# Side-chain edits in a minibinder against the methionine sulfoxide reductase MsrB

The target was MsrB, a peptide-methionine (R)-S-oxide reductase from Roseobacteraceae, possibly one domain of the full protein. The site examined combined strands, short helical stretches and loops.

Target sequence: MPVEETEAAFENEFWDHWEVGIYVEATSGEPLFASYDKYDAGNGWPSFLRPIAEEKIVEVNEREHGAIRILLRSKATNRHIGYLLLDGPEPTGLIYCIKSSAIRFVPIDALPQS

Starting binder, 66 residues: RRRRRRRRRRRRRLEEMKEELASMSDDDKQNFKDALDAIMARAEDDGDDADKWYALAEAILKALLQ

Predicted structure:
Amino acid sequence: MPVEETEAAFENEFWDHWEVGIYVEATSGEPLFASYDKYDAGNGWPSFLRPIAEEKIVEVNEREHGAIRILLRSKATNRHIGYLLLDGPEPTGLIYCIKSSAIRFVPIDALPQS
Amino acid sequence: RRRRRRRRRRRRRLEEMKEELASMSDDDKQNFKDALDAIMARAEDDGDDADKWYALAEAILKALLQ
């Protein structure tokens, strides 16, 4: 179970959100993920191929019940933002599986349009 | 016509906007400057897809400058 807190799979804000823009850390506003890296991993949470800048995310290795579990935390705020999954569908694929409550979305069209 | 020329103008525009950002307060802009550098580096790596990354960078910069 990649995410278990107060969110349910397919019942969170961004699992089915595909607008163009950036996802920022909910409290600091730090940009963490770009919409262009978002994809449907089939798990019911927003999932990303990689962050905007890898050095802004801390990986914490955990072992629970025979499975590798890698927690993701914001380096700037130390808040838990999700999990890194290693057994994705791609060869050695990484899935940044992110809690919707840990992020906010800044759409590209929130700026002057023309 | 000339994608290289259009891409070069867009990059120059982004560099000018980054200089305006550098004159703003330090704390809030630091995270966004690092992100913009990473996004622009993605644009240079992606070749034919570079325009989408530059457009995203422009949107972020415009939001920060307002």

The site spanned target residues from V20 to D37, R50 to K56, and V106 to the C-terminal S114. All structures and outcomes were computed, so each verdict reflects a model's scoring of the interface and not an experiment. The starting design, which the model could not place reliably on the target, was the first running best. Edits always refer to the binder.

## 1. A55Y/K62D/A63E

A55Y/K62D/A63E was computed to be neutral and was not kept. Adding an aromatic ring and two acidic side chains to helix 3 left the binder without a dependable placement.

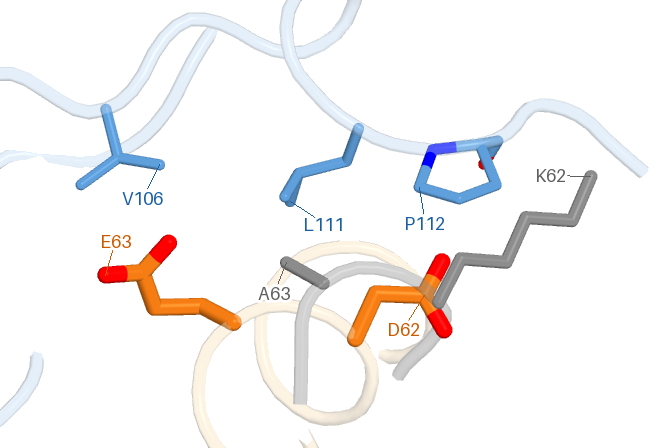
K62D and A63E near target V106, L111 and P112, with old side chains in gray, new ones in orange and target residues in blue. Only one of the repeated predictions is pictured each time, with dashes for its possible hydrogen bonds; the text goes by what most predictions agree on, which may be fewer bonds.

## 2. N31M

N31M was predicted to improve binding and became the running best. The binder now settled onto the target, with M31 in helix 2 lying against target E30. A nonpolar side chain may suit the methylene groups of that glutamate better than a short amide does.

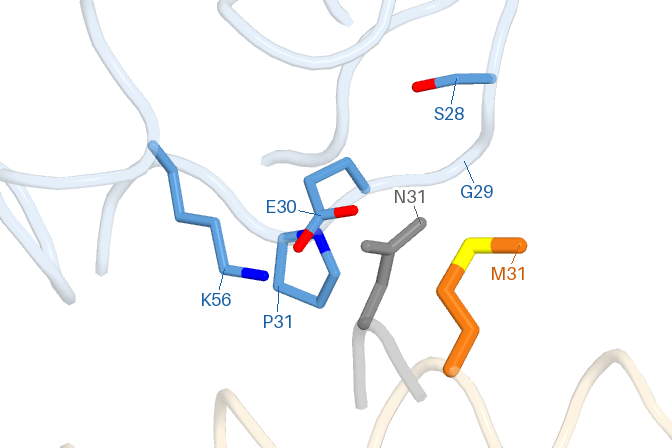
N31M beside target S28, G29, E30, P31 and K56.

## 3. M31Q/A38R/I39L

M31Q/A38R/I39L was predicted to be severely damaging and was discarded. In the running best, M31 touched target E30, while A38 and I39 in helix 2 both met target I52. The mutant had no reliable binding position. Arginine may have crowded the I52 contact, but the edits were not separated.

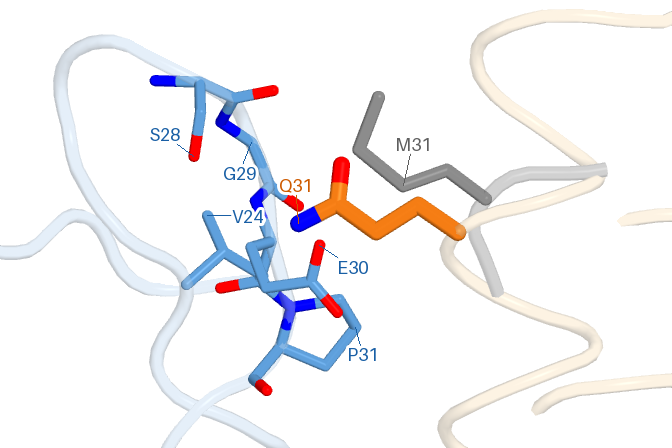
M31Q, overlaid on the earlier design's pose, near target V24, G29, E30 and P31.

## 4. F32W/A55G

F32W/A55G was superior by the score, and both edits were carried forward. In helix 2, F32 had reached only target P31, whereas W32 also covered target I22 and V24. Position 55 in helix 3 stayed clear of the target, and binder L56 lost its contact with target G21. The larger ring spanning a hydrophobic patch was the likelier source of the gain, although it was not tested alone.

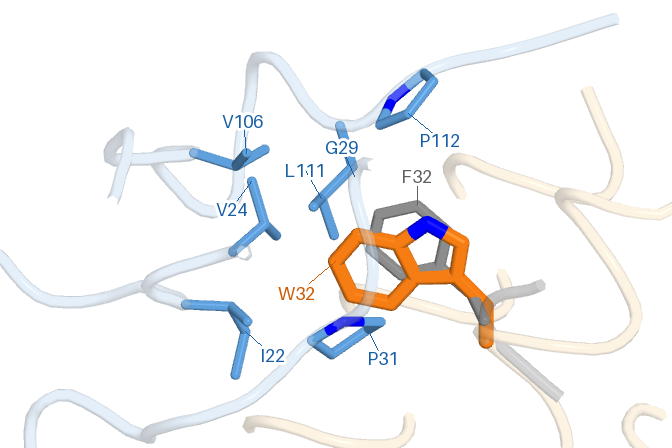
F32W among target I22, V24, P31 and V106.

## 5. A35F/A63Y/L64F

A35F/A63Y/L64F was computed to be strongly unfavorable and was rejected. A35 in helix 2 had rested against target P31 and A63 in helix 3 against target L111, while L64 had no regular partner. With three added rings, the model could no longer position the binder, possibly because one of the alanine sites lacked room.

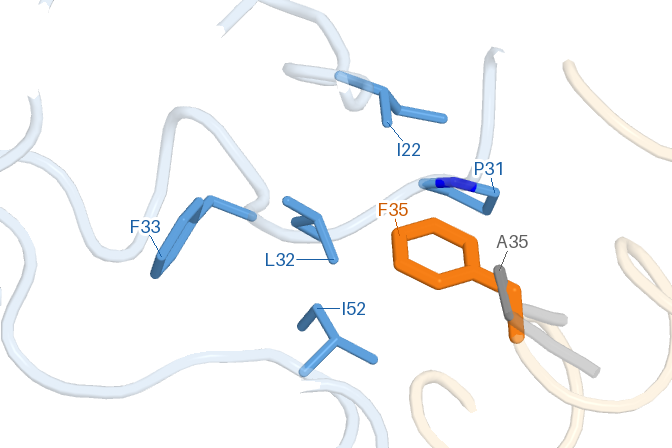
A35F near target I22, P31, L32, F33 and I52.

## 6. K62R

K62R was predicted to be tolerated, without gain, and was not retained. Neither basic side chain engaged the target consistently from this helix 3 position. Binder R42 lost a hydrogen bond to the backbone of target I52 at no evident cost.

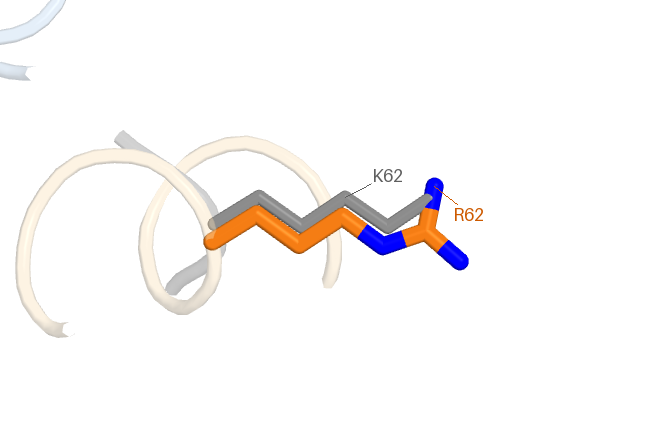
K62R, with no target residue close enough to be drawn.

## 7. A38L/R42K/L64M

The A38L/R42K/L64M mutant was predicted to bind far more weakly and was dropped. A38 had contacted target I52. R42, also in helix 2, had formed a salt bridge with target D37, lain against target R50 despite their like charges, and hydrogen-bonded to the backbone of target P51 and I52. Position 64 had been outside the interface.

The mutant had no dependable placement. Lysine keeps the charge but lacks arginine's broad hydrogen-bonding group, and leucine needs more space than alanine, so either could have been responsible.

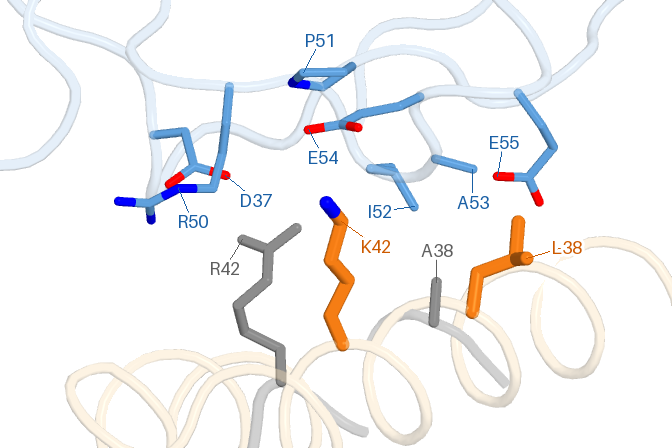
R42K and A38L near target D37, R50, P51 and I52.

## 8. M31Q/A63M

M31Q/A63M was computed to be favorable and replaced the running best. Q31 preserved the contact with target E30. Position 63 exchanged target L111 for target V106 and I108, while binder L56 lost target I22 and binder A59 lost target I108. The flexible methionine reaching two hydrophobic residues plausibly outweighed those losses.

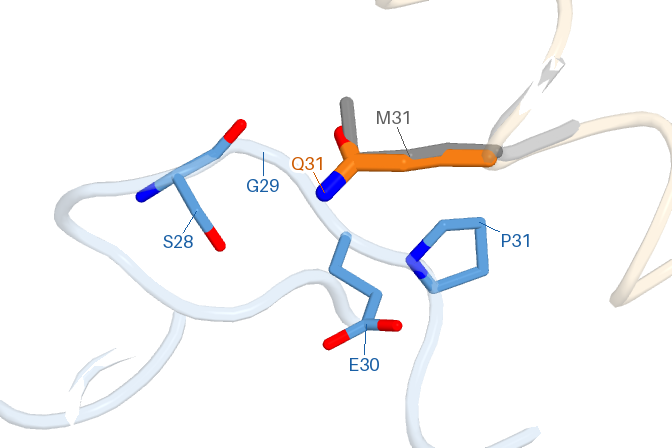
M31Q beside target S28, G29, E30 and P31.

## 9. R10E/A38F/R42K

R10E/A38F/R42K was predicted to impair binding severely and was not kept. R10 in helix 1 had only grazed target Q113, but A38 had met target I52, and R42 had engaged target D37 and R50. No convincing bound arrangement remained. As in mutant 7, a larger residue 38 came together with lysine at 42, leaving their effects unresolved.

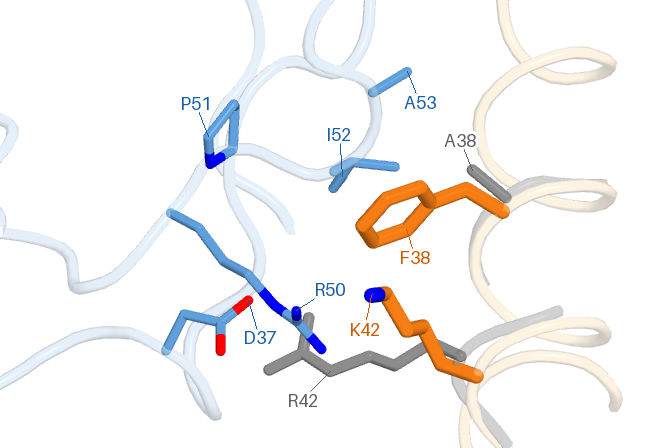
R42K and A38F, overlaid on the earlier design's pose, near target D37, R50, P51 and I52.

## 10. R1S/Q31V/D49E

R1S/Q31V/D49E was predicted to be advantageous, and all three edits were adopted. Position 1 at the N-terminus and position 49 in helix 3 had no persistent partner before or after. V31 lay against target E30, as Q31 had. A compact nonpolar group might fit there better, but the contacts alone did not explain the gain.

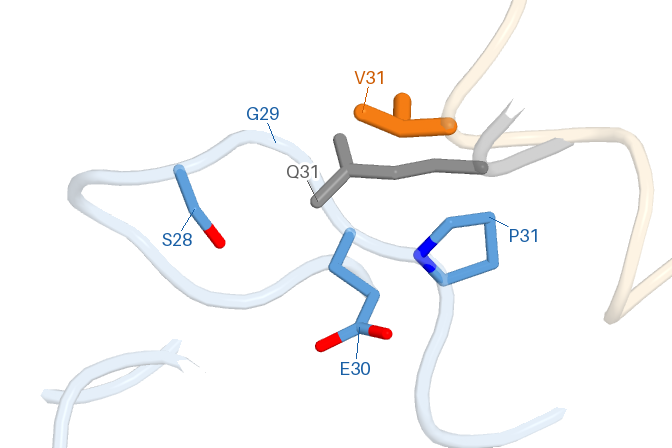
Q31V beside target S28, G29, E30 and P31.

## 11. R10P/K52I

R10P/K52I was markedly inferior by the score and was discarded. R10 had touched target Q113, and K52 in helix 3 had lain against target Y36. The mutant could not be placed reliably. Proline may have distorted helix 1, or the branched isoleucine may have met the tyrosine ring less well than lysine's long chain.

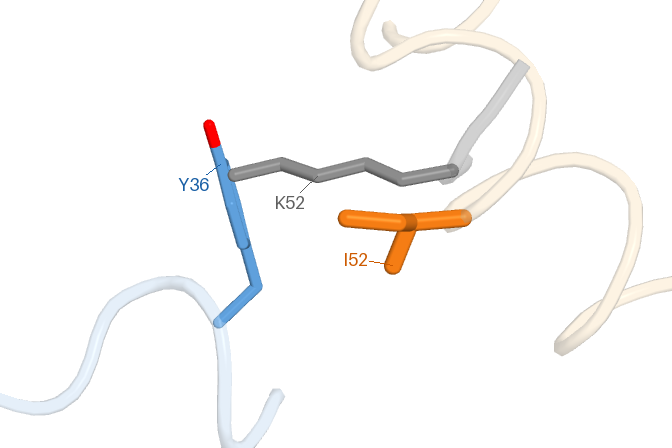
K52I next to target Y36.

## 12. A59G/I60T/K62R

The A59G/I60T/K62R mutant was predicted to bind more tightly and became the running best. In helix 3, A59 had contacted target A110, whereas G59 only brushed target I108 and D109. T60 touched target I22 and I108 more lightly than I60 had.

R62 now reached target L111, and binder R10 gained hydrogen bonds to the backbone of target L111 and P112 and a contact with target S114. Since K62R alone had been neutral earlier, the smaller residues may have let the target's tail settle differently.

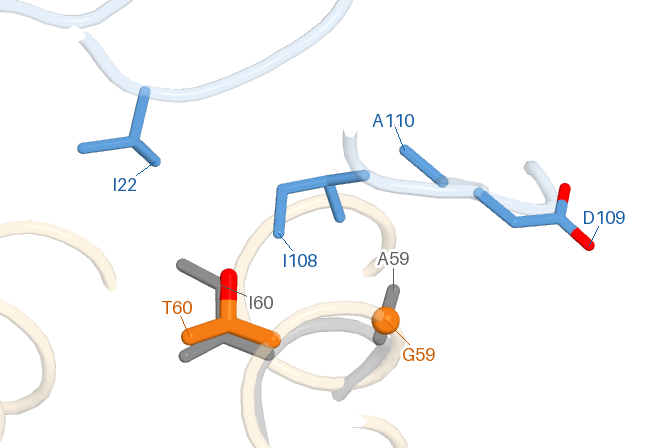
A59G and I60T near target I22, I108, D109 and A110.

## 13. V31Q/D37E/A43G

V31Q/D37E/A43G was computed to be highly unfavorable and was rejected. Of these helix 2 residues, only V31 had touched the target, at E30, yet the binder lost its defined position. Removing the valine or loosening the helix with glycine could have contributed.

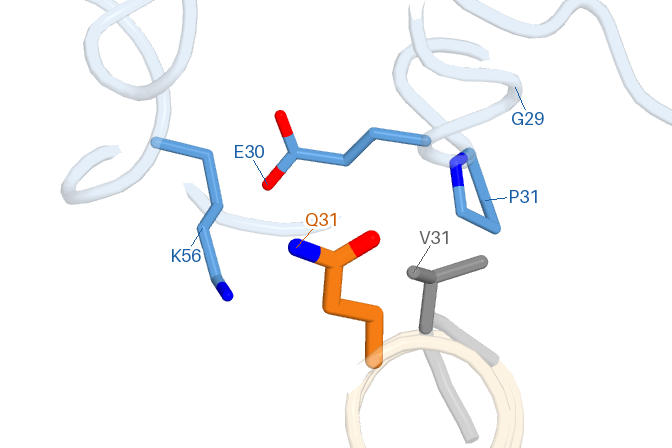
V31Q near target G29, E30, P31 and K56.

## 14. V31Q/A43G

V31Q/A43G was predicted to be very damaging and was set aside. Q31 traded the contact with target E30 for a hydrogen bond to the backbone of target G29, and position 43 remained off the interface. Binder R10 lost its links to target L111, P112 and S114. A large penalty therefore did not require D37E.

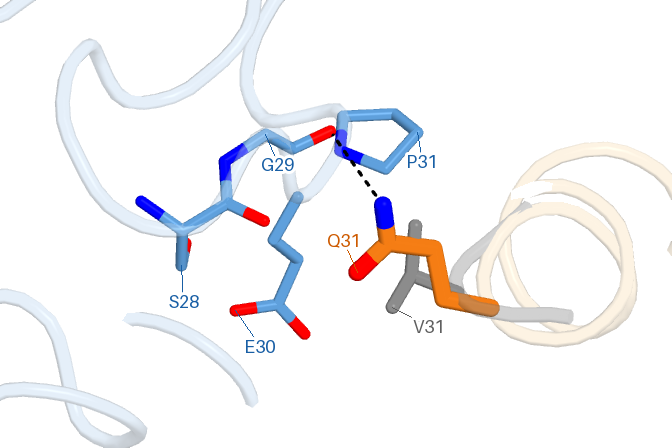
V31Q beside target S28, G29, E30 and P31.

## 15. S23A

S23A left the score essentially unchanged and was not adopted. This helix 1 position had no lasting target contact with either side chain, consistent with the neutral result.

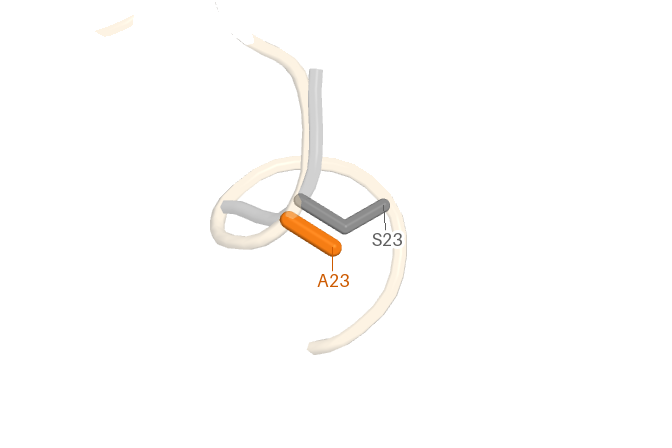
S23A, with no target residue near enough to be shown.

## 16. R10Q/D46N

R10Q/D46N was predicted to be tolerated, and the running best stood. Q10 gave up the arginine's hydrogen bonds to target L111 and P112 and its contacts with target Q113 and S114. Loop position 46 stayed away from the target. The R10 interactions thus appeared to contribute little, perhaps because a chain terminus is mobile.

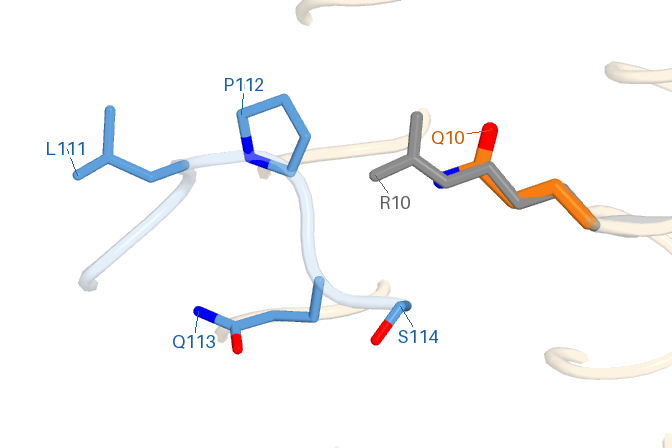
R10Q near target L111, P112, Q113 and S114.

## 17. M63A

M63A was predicted to impair binding greatly and was rejected. Alanine could not reach target V106 and I108 as methionine had. Binder R10 also lost its links to target L111, P112 and S114, but mutant 16 suggested that these were dispensable. This single edit therefore pointed to the hydrophobic contacts of M63 as a major support.

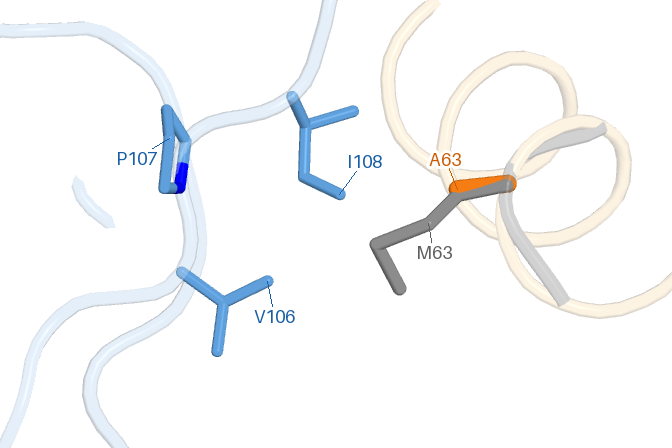
M63A near target V106, P107 and I108.

## 18. V31Q

V31Q alone was far inferior by the score and was not kept. Q31 still touched target E30, and binder R10 again lost its links to target L111, P112 and S114. These changes did not account for so large a penalty. Valine was clearly preferred in this background, possibly for its nonpolar shape, although glutamine had been accommodated in mutant 8.

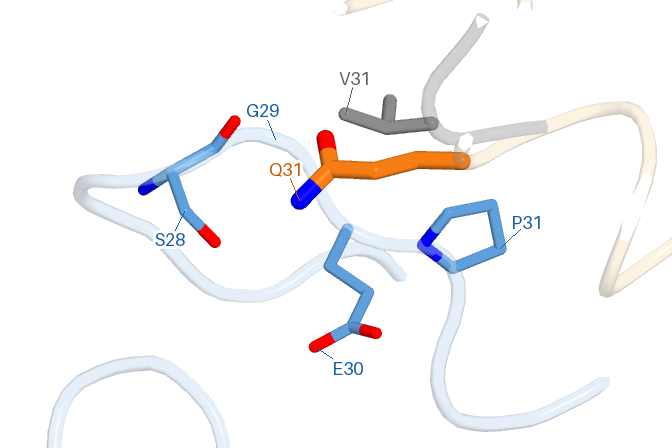
V31Q beside target S28, G29, E30 and P31.

## 19. V31Q/A41Q

V31Q/A41Q was computed to be unfavorable, though less so than V31Q alone, and was discarded. Q31 remained against target E30, and position 41 in helix 2 had no regular partner. Binder R10 lost target P112 and S114 but kept its hydrogen bond to target L111. How A41Q softened the penalty was unclear.

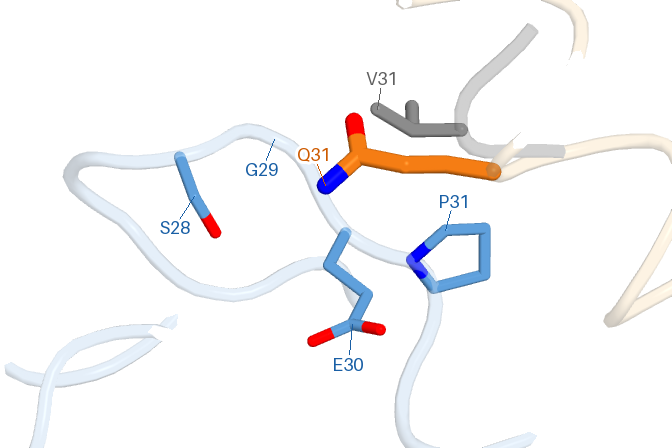
V31Q near target S28, G29, E30 and P31.

## The resulting design and the target's preferences

Mutant 12 was the overall best, with a confidently modelled interface and a far better score than the start. It carried R1S/N31V/F32W/D49E/A55G/A59G/I60T/K62R/A63M.

Final binder: SRRRRRRRRRRRRLEEMKEELASMSDDDKQVWKDALDAIMARAEDDGDEADKWYGLAEGTLRMLLQ

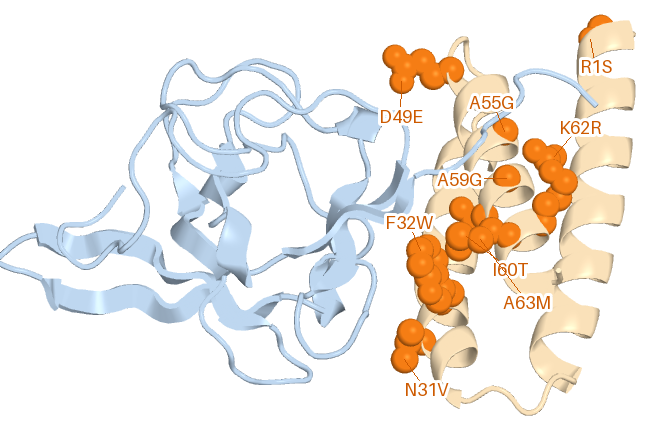
The whole final complex, with the target in pale blue, the binder in pale orange and side chains differing from the start as orange spheres.

The predictions favored a largely hydrophobic interface carried by helices 2 and 3. Single edits gave the firmest evidence, supporting a nonpolar residue 31, valine in the final design, against target E30, and a long hydrophobic residue 63 against target V106 and I108. A large aromatic residue 32 over target I22, V24, P31 and V106 was supported by a paired edit.

The modelled interface also used small residues at 35 and 38 against target P31 and I52, and salt bridges from binder D34 to target K56 and binder R42 to target D37. Binder K52, W53 and L56 gathered around target Y36, and binder R62 met target L111. The R10 hydrogen bonds appeared optional.

The predictions argued against glutamine in place of V31 and alanine in place of M63. Less certainly, because these edits came only in combinations, they disfavored bulky side chains at 35 or 38, lysine at 42, and proline at 10 together with isoleucine at 52.